User: The target is a glutaredoxin family protein from a Tissierellia bacterium: MKKILIYSANSCSNCTAAKEYIKEKGYDYEEKNVSLDPEAKKELIGMGYMKVPVIMIDDDVVVGFNKSKLDELL

The starting antibody Fv, numbered sequentially along each chain, is: VH: EVQLVQSGAEVKKPGESLKISCQSSGYDDDFVFDGWVRQMPGKGLEWMGIIDESYGILRYSPSFQGQVTISADKSISTAYLQWSSLKASDTAMYYCVRQWFIESDKPEGYWGQGTLVTVSS VL: AIQLTQSPSSLSASVGDRVTITCRASQGDNYDVAWYQQKPGKAPKLLIYDNYILDSGVPSRFSGSGSGTDFTLTISSLQPEDFATYYCQQEDKLLSTFGGGTKVEIK

Structure prediction before any mutation:
């Protein structure tokens, strides 16, 4: 079972699309919303990212809603 | 709409101190940082560093670490860039930038009008 | 650290010309680029983000393309107001670098 974590924000249409796509493919995910969770914001920034969504799939990272990259990893 | 208004142009001598400011207005939902960008005369753009006082985040580009101080006062929506001892090589235009997390259907951020700092004998 | 190399550093063109500017990242991966236009004495203005997407109000003669390490800004028919300096910037990392800029001048 793949471990999926999505960093998201409020007013993020690509975050919504990514969550829907991942669910559609039959996977569950954990979500950390940087608009609501200061620690999630610190985590994302500590890794050097300033764009959402950031999708962690086990040890791999997909930045943005990139369907072809997601298809490779799921 | 977010607007960033920077303090006025400065003419200084080497060795003097200086603190310039950038005050934002408008809503600030979902932004990430107040940042500073240097542009030396006739040269390109260089990120200097970023601050988010609410989350205790302060980060400098390596070439600017120890060269300037970035600070903010969230209560008045103002970011600052400060030198304790100016050099002639600090002559440049300085922009503030307010950024938020980028998604495909949103613009990257807002820029101030710039503050020209001239350091000469 | 990621370095962005723009080519050319300057070019001369006439109104109506097709102009192509390239930006090469030193490392490929999950990085998208933004393109900015800057006129003398003004702050940079965002043109394109996420490699391809025009910012609001940007004329359709501007387009972006590319992936991986190679990115391109194209102006299909240069207008008088397009004489400016253009910068690419990597979007996906904090404190990313800007490209060195490409100055587009009147021939």
């Amino acid at each position: 079972m793949k471990k999926i974590l999505i960093y998201s924000a409020n007013s993020c249409s690509n975050c919504t699309a990514a969550k829907e796509y991942i669910k559609e493919k039959g996977y569950d995910y954990e979500e950390k919303n940087v608009s609501l969770d200061p620690e999630a914001k610190k985590e994302l920034i500590g890794m050097g990212y300033m764009k959402v969504p950031v999708i962690m799939i086990d040890d791999d990272v997909v930045v943005g809603f990139n369907k072809s990259k997601l298809d490779e990893l799921l | 709409e977010v607007q960033l208004v920077q303090s006025g142009a400065e003419v200084k001598k080497p060795g003097e101190s200086l603190k310039i400011s950038c005050q934002s207005s408008g809503y600030d939902d979902d932004f990430v940082f107040d940042g500073w960008v240097r542009q030396m005369p006739g040269k390109g753009l260089e990120w200097m560093g970023i601050i988010d006082e609410s989350y205790g985040i302060l980060r400098y580009s390596p070439s600017f670490q120890g060269q300037v101080t970035i600070s903010a006062d969230k209560s008045i929506s103002t970011a600052y860039l400060q030198w304790s001892s100016l050099k002639a090589s600090d002559t440049a235009m300085y922009y503030c930038v307010r950024q938020w997390f980028i998604e495909s259907d949103k613009p990257e951020g807002y820029w101030g009008q710039g503050t020209l700092v001239t350091v000469s004998s | 650290a990621i370095q962005l190399t723009q080519s050319p550093s300057s070019l001369s063109a006439s109104v109506g010309d097709r102009v192509t500017i390239t930006c090469r990242a030193s490392q490929g991966d999950n990085y998208d680029v933004a393109w900015y236009q800057q006129k003398p004495g003004k702050a940079p203005k965002l043109l394109i983000y996420d490699n391809y997407i025009l910012d609001s109000g940007v004329p359709s003669r501007f387009s972006g393309s590319g992936s991986g390490t190679d990115f391109t800004l194209t102006i299909s028919s240069l207008q008088p107001e397009d004489f400016a300096t253009y910068y690419c910037q990597q979007e996906d990392k904090l404190l990313s670098t800007f490209g060195g800029g490409t100055k587009v001048e009147i021939k």

How does it sit?

Advisor: Every structure and outcome here is a computed prediction, with no binding measurements behind it. Heavy Phe101 in CDR-H3 nestles among target Val34, Lys41, Leu44, Ile45 and loop residues Met50 to Val52. Heavy Ile102 forms backbone hydrogen bonds with that loop, while light Asp32 and Asp50 form salt bridges with target Lys51.

User: Light Asn30 grazes target Val61, Val63 and Lys69, light Asp50 pairs with Lys51, and light Leu94 lies against Gly48 and Met50. How would light p.Asn30Lys/p.Asp50Tyr/p.Leu94Ser fare?

Advisor: Likely worse than the start, which remains the baseline. No reliable pose emerges. Removing a salt bridge and a hydrophobic side chain could both hurt, but the replacements cannot be judged separately.

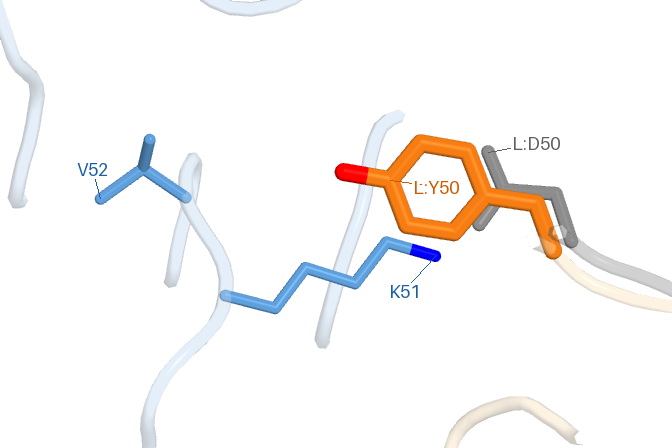
Light p.Asp50Tyr, overlaid on the earlier pose near target Lys51 and Val52, with the old side chain gray, the new orange and target residues blue. The close-ups each come from a single predicted structure, whose polar contacts are dashed; the text counts only contacts that most of the models share.

User: Heavy Lys106 in CDR-H3 has no stable target contact. What happens to binding with p.Lys106Asn?

Advisor: It likely stays put, so the baseline stands. Asparagine also makes no lasting contact, suggesting that this charge matters little.

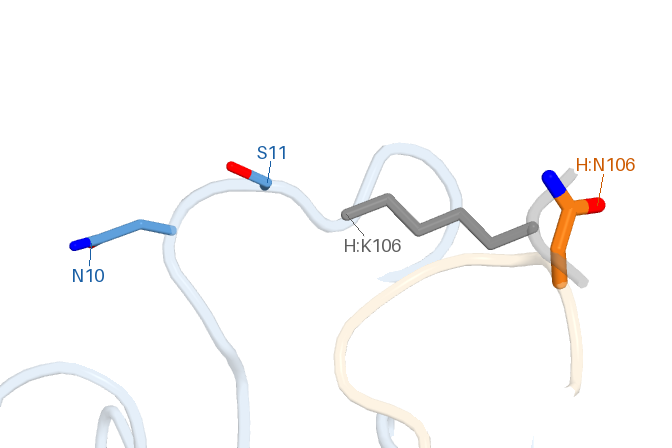
Heavy p.Lys106Asn near target Asn10 and Ser11.

User: Heavy Asp52 in CDR-H2 also lacks a steady contact. Is p.Asp52Glu better, worse or equivalent?

Advisor: A better binder by prediction, and the new baseline. Glutamate keeps the charge and adds reach, yet finds no steady partner, so contacts do not explain the gain.

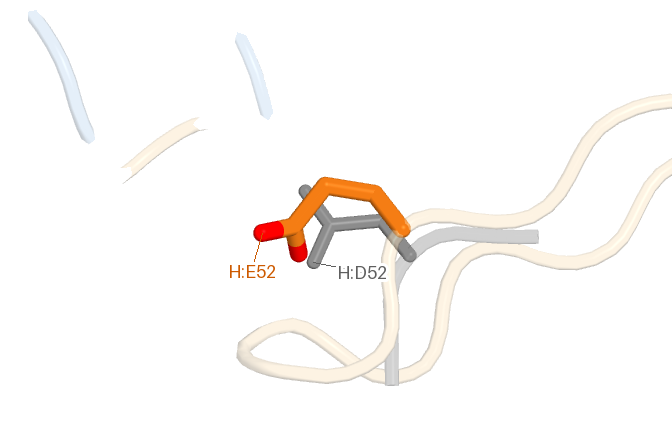
Heavy p.Asp52Glu, overlaid on the new pose, with no target residue close enough to draw.

User: Heavy Phe33 in CDR-H1 rests on target Ile45 and Met50. With only p.Phe33Leu, would binding remain the same?

Advisor: No, it is predicted to decrease. Leucine keeps Met50 but loses Ile45, so the larger ring, which stays, probably helps span the helix and loop.

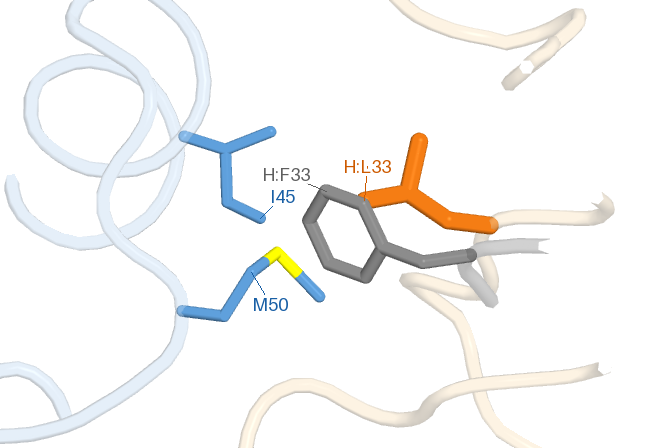
Heavy p.Phe33Leu beside target Ile45 and Met50.

User: Light Asp92 in CDR-L3 has no regular partner. How would p.Asp92Tyr compare?

Advisor: Likely on par with the baseline, and it is not kept. Light Asn30 gains contact with target Lys69, but the tyrosine itself finds no stable hold.

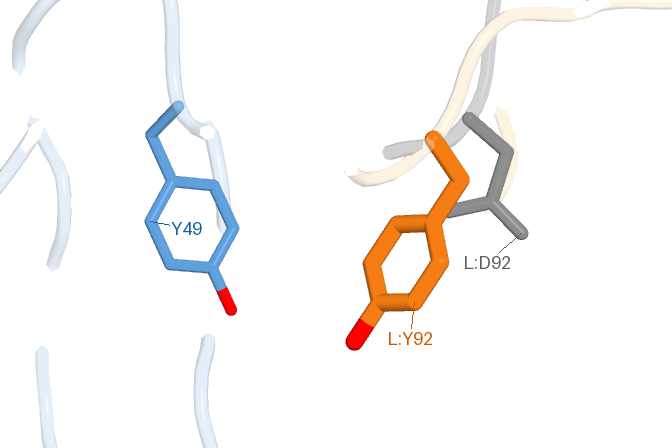
Light p.Asp92Tyr near target Tyr49.

User: Light Ser96, in the same loop, is also unengaged. What does p.Ser96Leu do to binding?

Advisor: It likely stays level, leaving the baseline unchanged. Light Asn30 gains a hydrogen bond to the target Val61 backbone, but leucine seems too distant to bury against the target.

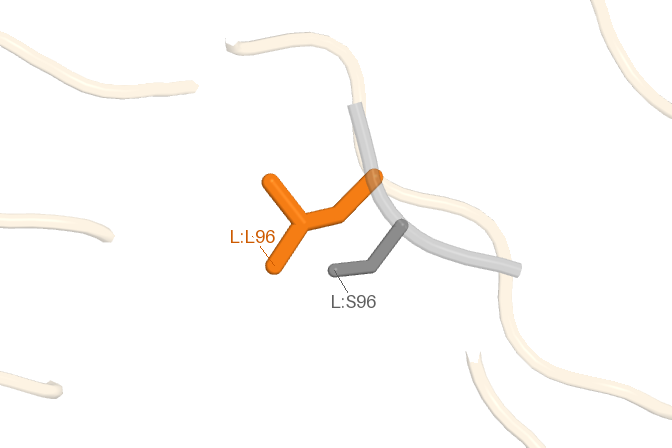
Light p.Ser96Leu, with no target residue within drawing range.

User: Heavy Phe101 sits between the target's Lys41 helix and Met50 loop, light Asn30 now touches Asn66, and light Glu91 has no steady partner. Evaluate heavy p.Phe101Leu with light p.Asn30Gln/p.Glu91Asp.

Advisor: A worse binder in the model, so it is dropped. Heavy Leu101 touches target Val34, Lys41 and Met50, but misses Leu44, Ile45, Lys51 and Val52. Light Gln30 meets Lys69, and light Asp91 remains unengaged. Poorer pocket filling is plausible, though this design cannot isolate it.

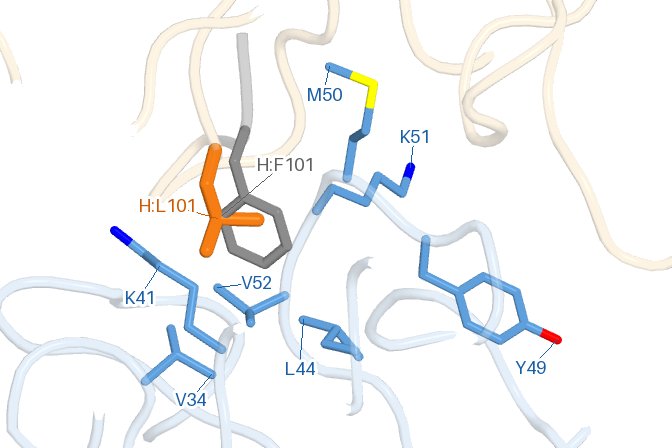
Heavy p.Phe101Leu among target Val34, Lys41, Leu44, Met50 and Val52.

User: Light Leu94 in CDR-L3 leans on target Gly48 and Met50. Would p.Leu94Ile leave binding the same?

Advisor: No, predicted binding falls, and leucine stays. Isoleucine keeps those contacts and adds Ile45 and a backbone hydrogen bond to Gly48, but heavy Glu103 loses target Val34 and Ser35. Branching nearer the backbone may shift the fit, so local gains can mislead.

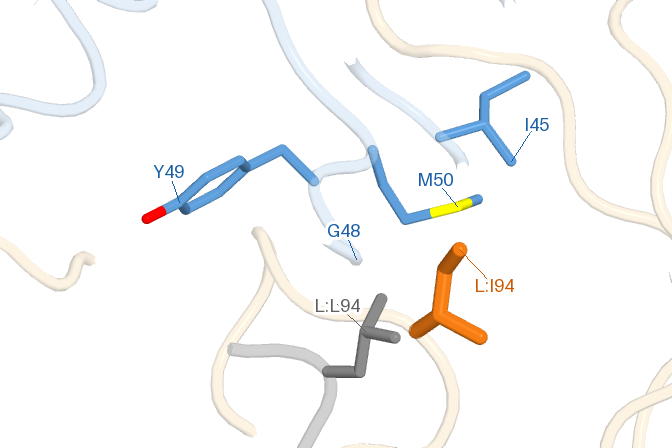
Light p.Leu94Ile beside target Ile45, Gly48 and Met50.

User: Heavy Ile57 touches target Ile45, and heavy Arg59 has no firm contact. Heavy Glu103 touches Val34, hydrogen-bonds to Ser35 and pairs with Lys41. How would heavy p.Ile57Val/p.Arg59Gly/p.Glu103Pro fare?

Advisor: Likely far worse than the baseline, which stands. The model finds no dependable pose. Proline cannot make glutamate's polar contacts and may distort CDR-H3, though the other replacements could share the blame.

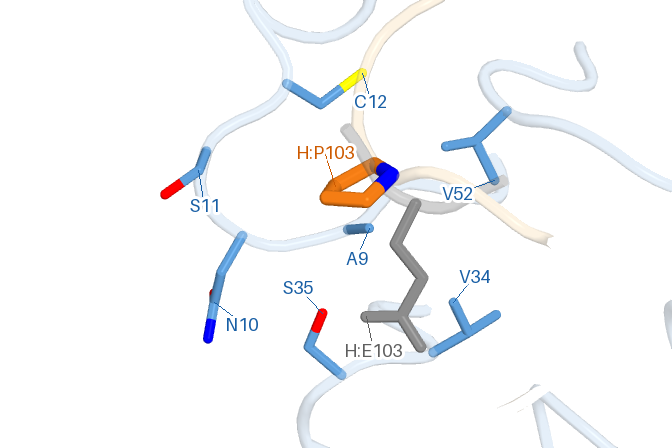
Heavy p.Glu103Pro near target Ala9, Val34 and Ser35.

User: Heavy Tyr55 in CDR-H2 lies against target Lys42. What happens to binding with p.Tyr55Asp?

Advisor: It likely goes up, and this becomes the baseline. Aspartate only brushes Lys42, while light Tyr31 gains contact with target Val63. Negative charge may suit this lysine-bearing helix, although no salt bridge appears there.

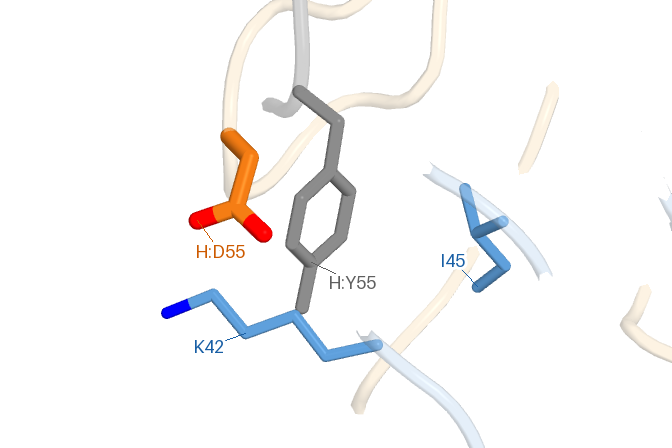
Heavy p.Tyr55Asp near target Lys42 and Ile45.

User: Heavy Phe31 covers target Lys41, Lys42 and Ile45, heavy Ser54 has no steady partner, and light Asp32 now just grazes Lys51. Evaluate heavy p.Phe31Leu/p.Ser54Glu with light p.Asp32Asn.

Advisor: A far worse binder by prediction, and it is discarded. Heavy Leu31 retains only Lys41, which heavy Glu54 skims, and light Asn32 loses Lys51. Heavy Glu103 and Asp105 also lose contacts. Reduced helix coverage and the missing light-chain charge may both contribute.

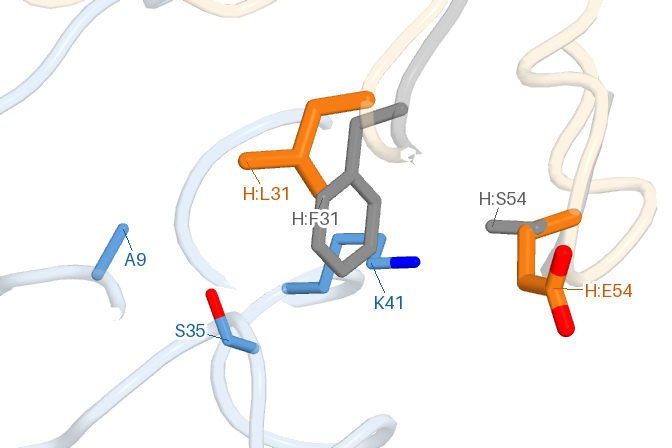
Heavy p.Phe31Leu/p.Ser54Glu, overlaid on the new pose near target Ala9, Ser35 and Lys41.

User: Light Asp92 is still unengaged. On this baseline, would p.Asp92Tyr alone leave binding the same?

Advisor: Yes, it is expected to stay about the same, and aspartate remains. The ring again makes no lasting contact, which probably explains the indifference.

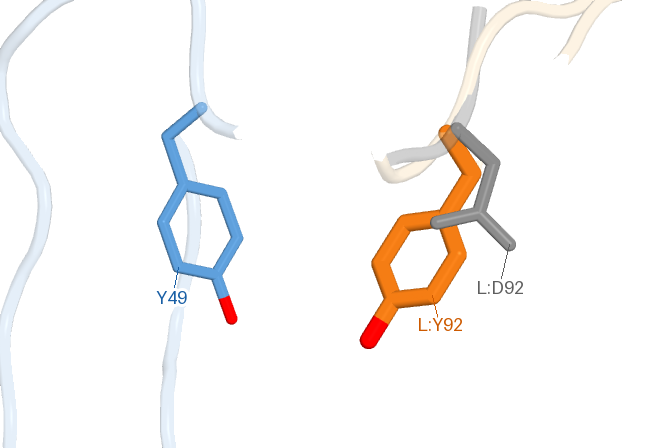
Light p.Asp92Tyr with target Tyr49 nearby.

User: Heavy Phe101 still contacts target Lys41, Leu44, Ile45 and Met50 to Val52. How would p.Phe101Leu fare alone?

Advisor: Likely far worse than the baseline, so it is rejected. Leucine again gives up Leu44, Ile45, Lys51 and Val52. Heavy Ile102 loses its backbone bond to Val52, and heavy Glu103 loses Val34 and Ser35. The ring apparently both fills the pocket and positions its neighbors.

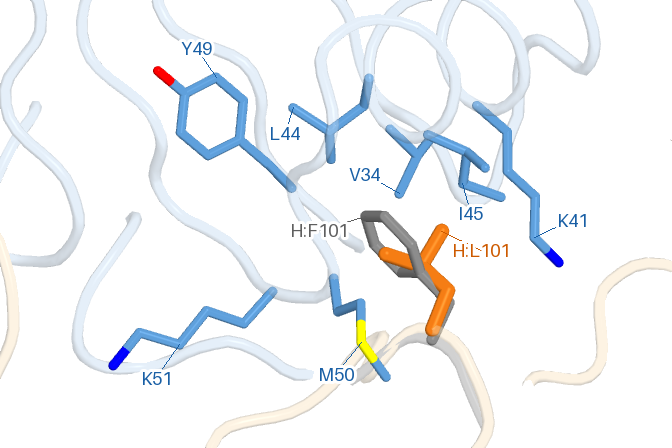
Heavy p.Phe101Leu among target Val34, Lys41, Leu44, Ile45 and Met50.

User: Heavy Ile50 in CDR-H2 lightly touches target Met50. What happens to binding with p.Ile50Gln?

Advisor: It likely goes down, so isoleucine stays. Glutamine makes no stable contact, and heavy Ile57 loses target Ile45. A polar group may unsettle the packing around this hydrophobic patch.

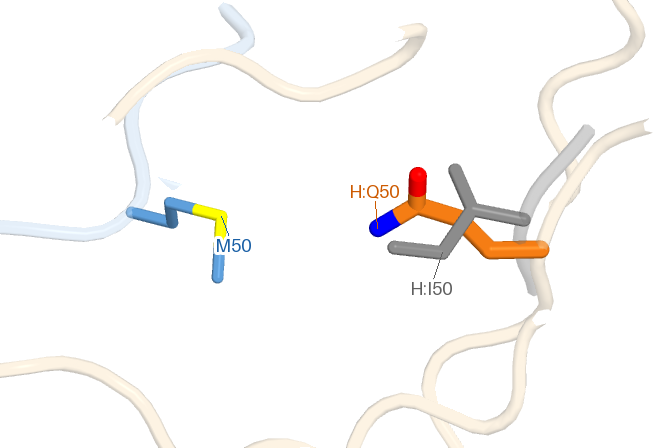
Heavy p.Ile50Gln near target Met50.

User: Heavy Arg59 now grazes target Gly46 at the helix's end. Is p.Arg59Lys better, worse or equivalent?

Advisor: A far worse predicted binder, and it is not kept. Lysine preserves the charge but loses the contact. Arginine's reach and broader hydrogen-bonding group may matter, though so faint a contact hardly explains so large a drop.

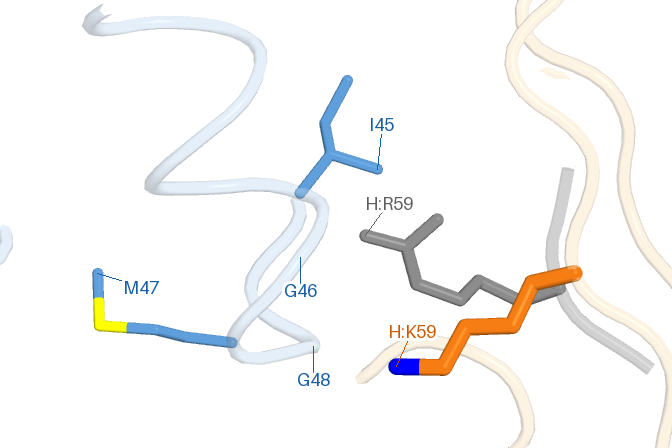
Heavy p.Arg59Lys, overlaid on the new pose near target Ile45 to Gly48.

User: Heavy Trp100 skims target Met50, light Asn30 skims Val61, Val63 and Lys69, and light Asp92 has no steady partner. With heavy p.Trp100Tyr and light p.Asn30Gln/p.Asp92Tyr, would binding remain the same?

Advisor: No, it is predicted to increase greatly, giving a new baseline. Heavy Tyr100 still only skims Met50, but light Gln30 hydrogen-bonds to the Val61 backbone and light Tyr92 rests against target Tyr49. Salt bridges appear from heavy Asp29 to Lys41 and light Asp32 to Lys51. The replacements may cooperate to reseat the binder. None earns individual credit, and light Tyr92 alone makes little predicted difference.

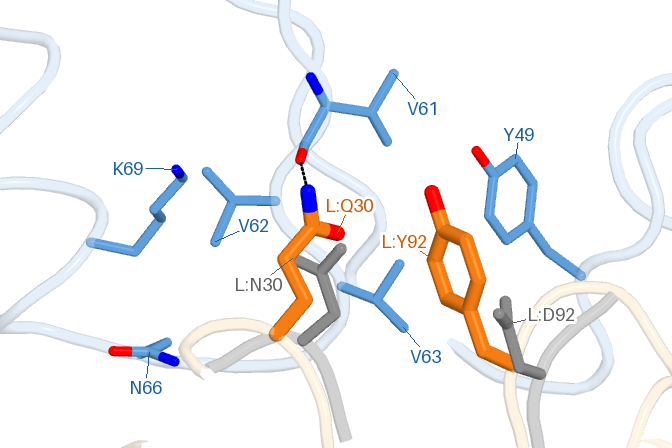
Light p.Asn30Gln/p.Asp92Tyr near target Tyr49, Val61, Val63 and Lys69.

User: Heavy Phe101 keeps its contacts across the target's helix and loop, including Ile45. How would p.Phe101Trp compare?

Advisor: Likely far worse than the baseline, so phenylalanine stays. Tryptophan retains most contacts but loses Ile45. The heavy Ile102 backbone bond to Val52 and the heavy Asp29 salt bridge to Lys41 also disappear. With leucine faring poorly too, the pocket seems to select for size and shape.

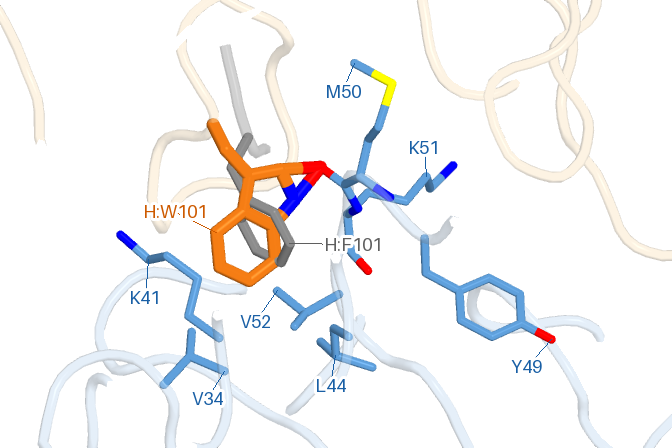
Heavy p.Phe101Trp among target Lys41, Leu44, Met50, Lys51 and Val52.

User: Which design is best overall?

Advisor: The one carrying heavy p.Asp52Glu/p.Tyr55Asp/p.Trp100Tyr and light p.Asn30Gln/p.Asp92Tyr. It has a confidently modelled interface and is predicted to bind far better than the start: VH: EVQLVQSGAEVKKPGESLKISCQSSGYDDDFVFDGWVRQMPGKGLEWMGIIEESDGILRYSPSFQGQVTISADKSISTAYLQWSSLKASDTAMYYCVRQYFIESDKPEGYWGQGTLVTVSS VL: AIQLTQSPSSLSASVGDRVTITCRASQGDQYDVAWYQQKPGKAPKLLIYDNYILDSGVPSRFSGSGSGTDFTLTISSLQPEDFATYYCQQEYKLLSTFGGGTKVEIK

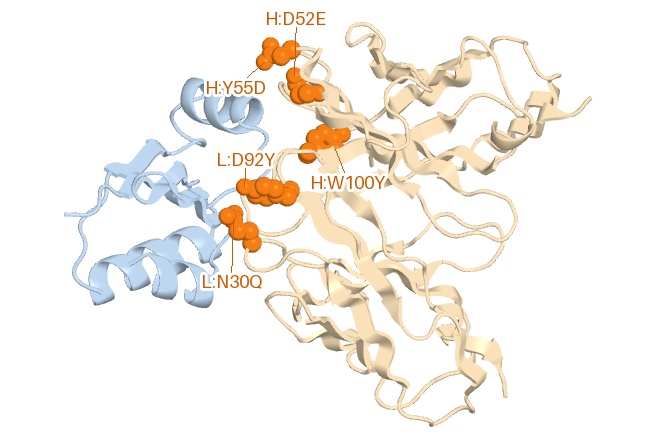
The final complex, with the target pale blue, the binder pale orange and side chains differing from the start as orange spheres.

User: What does this target want from a binder?

Advisor: The predictions favor a closely fitted hydrophobic core around target Leu44, Ile45 and Met50: phenylalanine at heavy 101 and 33, supported by heavy Phe31, Ile50 and Ile57 and light Leu94. Heavy Ile102 adds backbone bonds to target Met50 and Val52.

Around that core they favor acids, with heavy Asp29 and Glu103 facing target Lys41, light Asp32 and Asp50 facing Lys51, and heavy Asp105 hydrogen-bonding to Ser13 and Asn14. Heavy Glu52, Asp55 and Arg59 are preferred for less clear reasons, while heavy Tyr100 with light Gln30 and Tyr92 is supported as a set.

They disfavor resizing heavy Phe101, shrinking heavy Phe33, making heavy 50 polar, and even the conservative swaps to isoleucine at light 94 or lysine at heavy 59.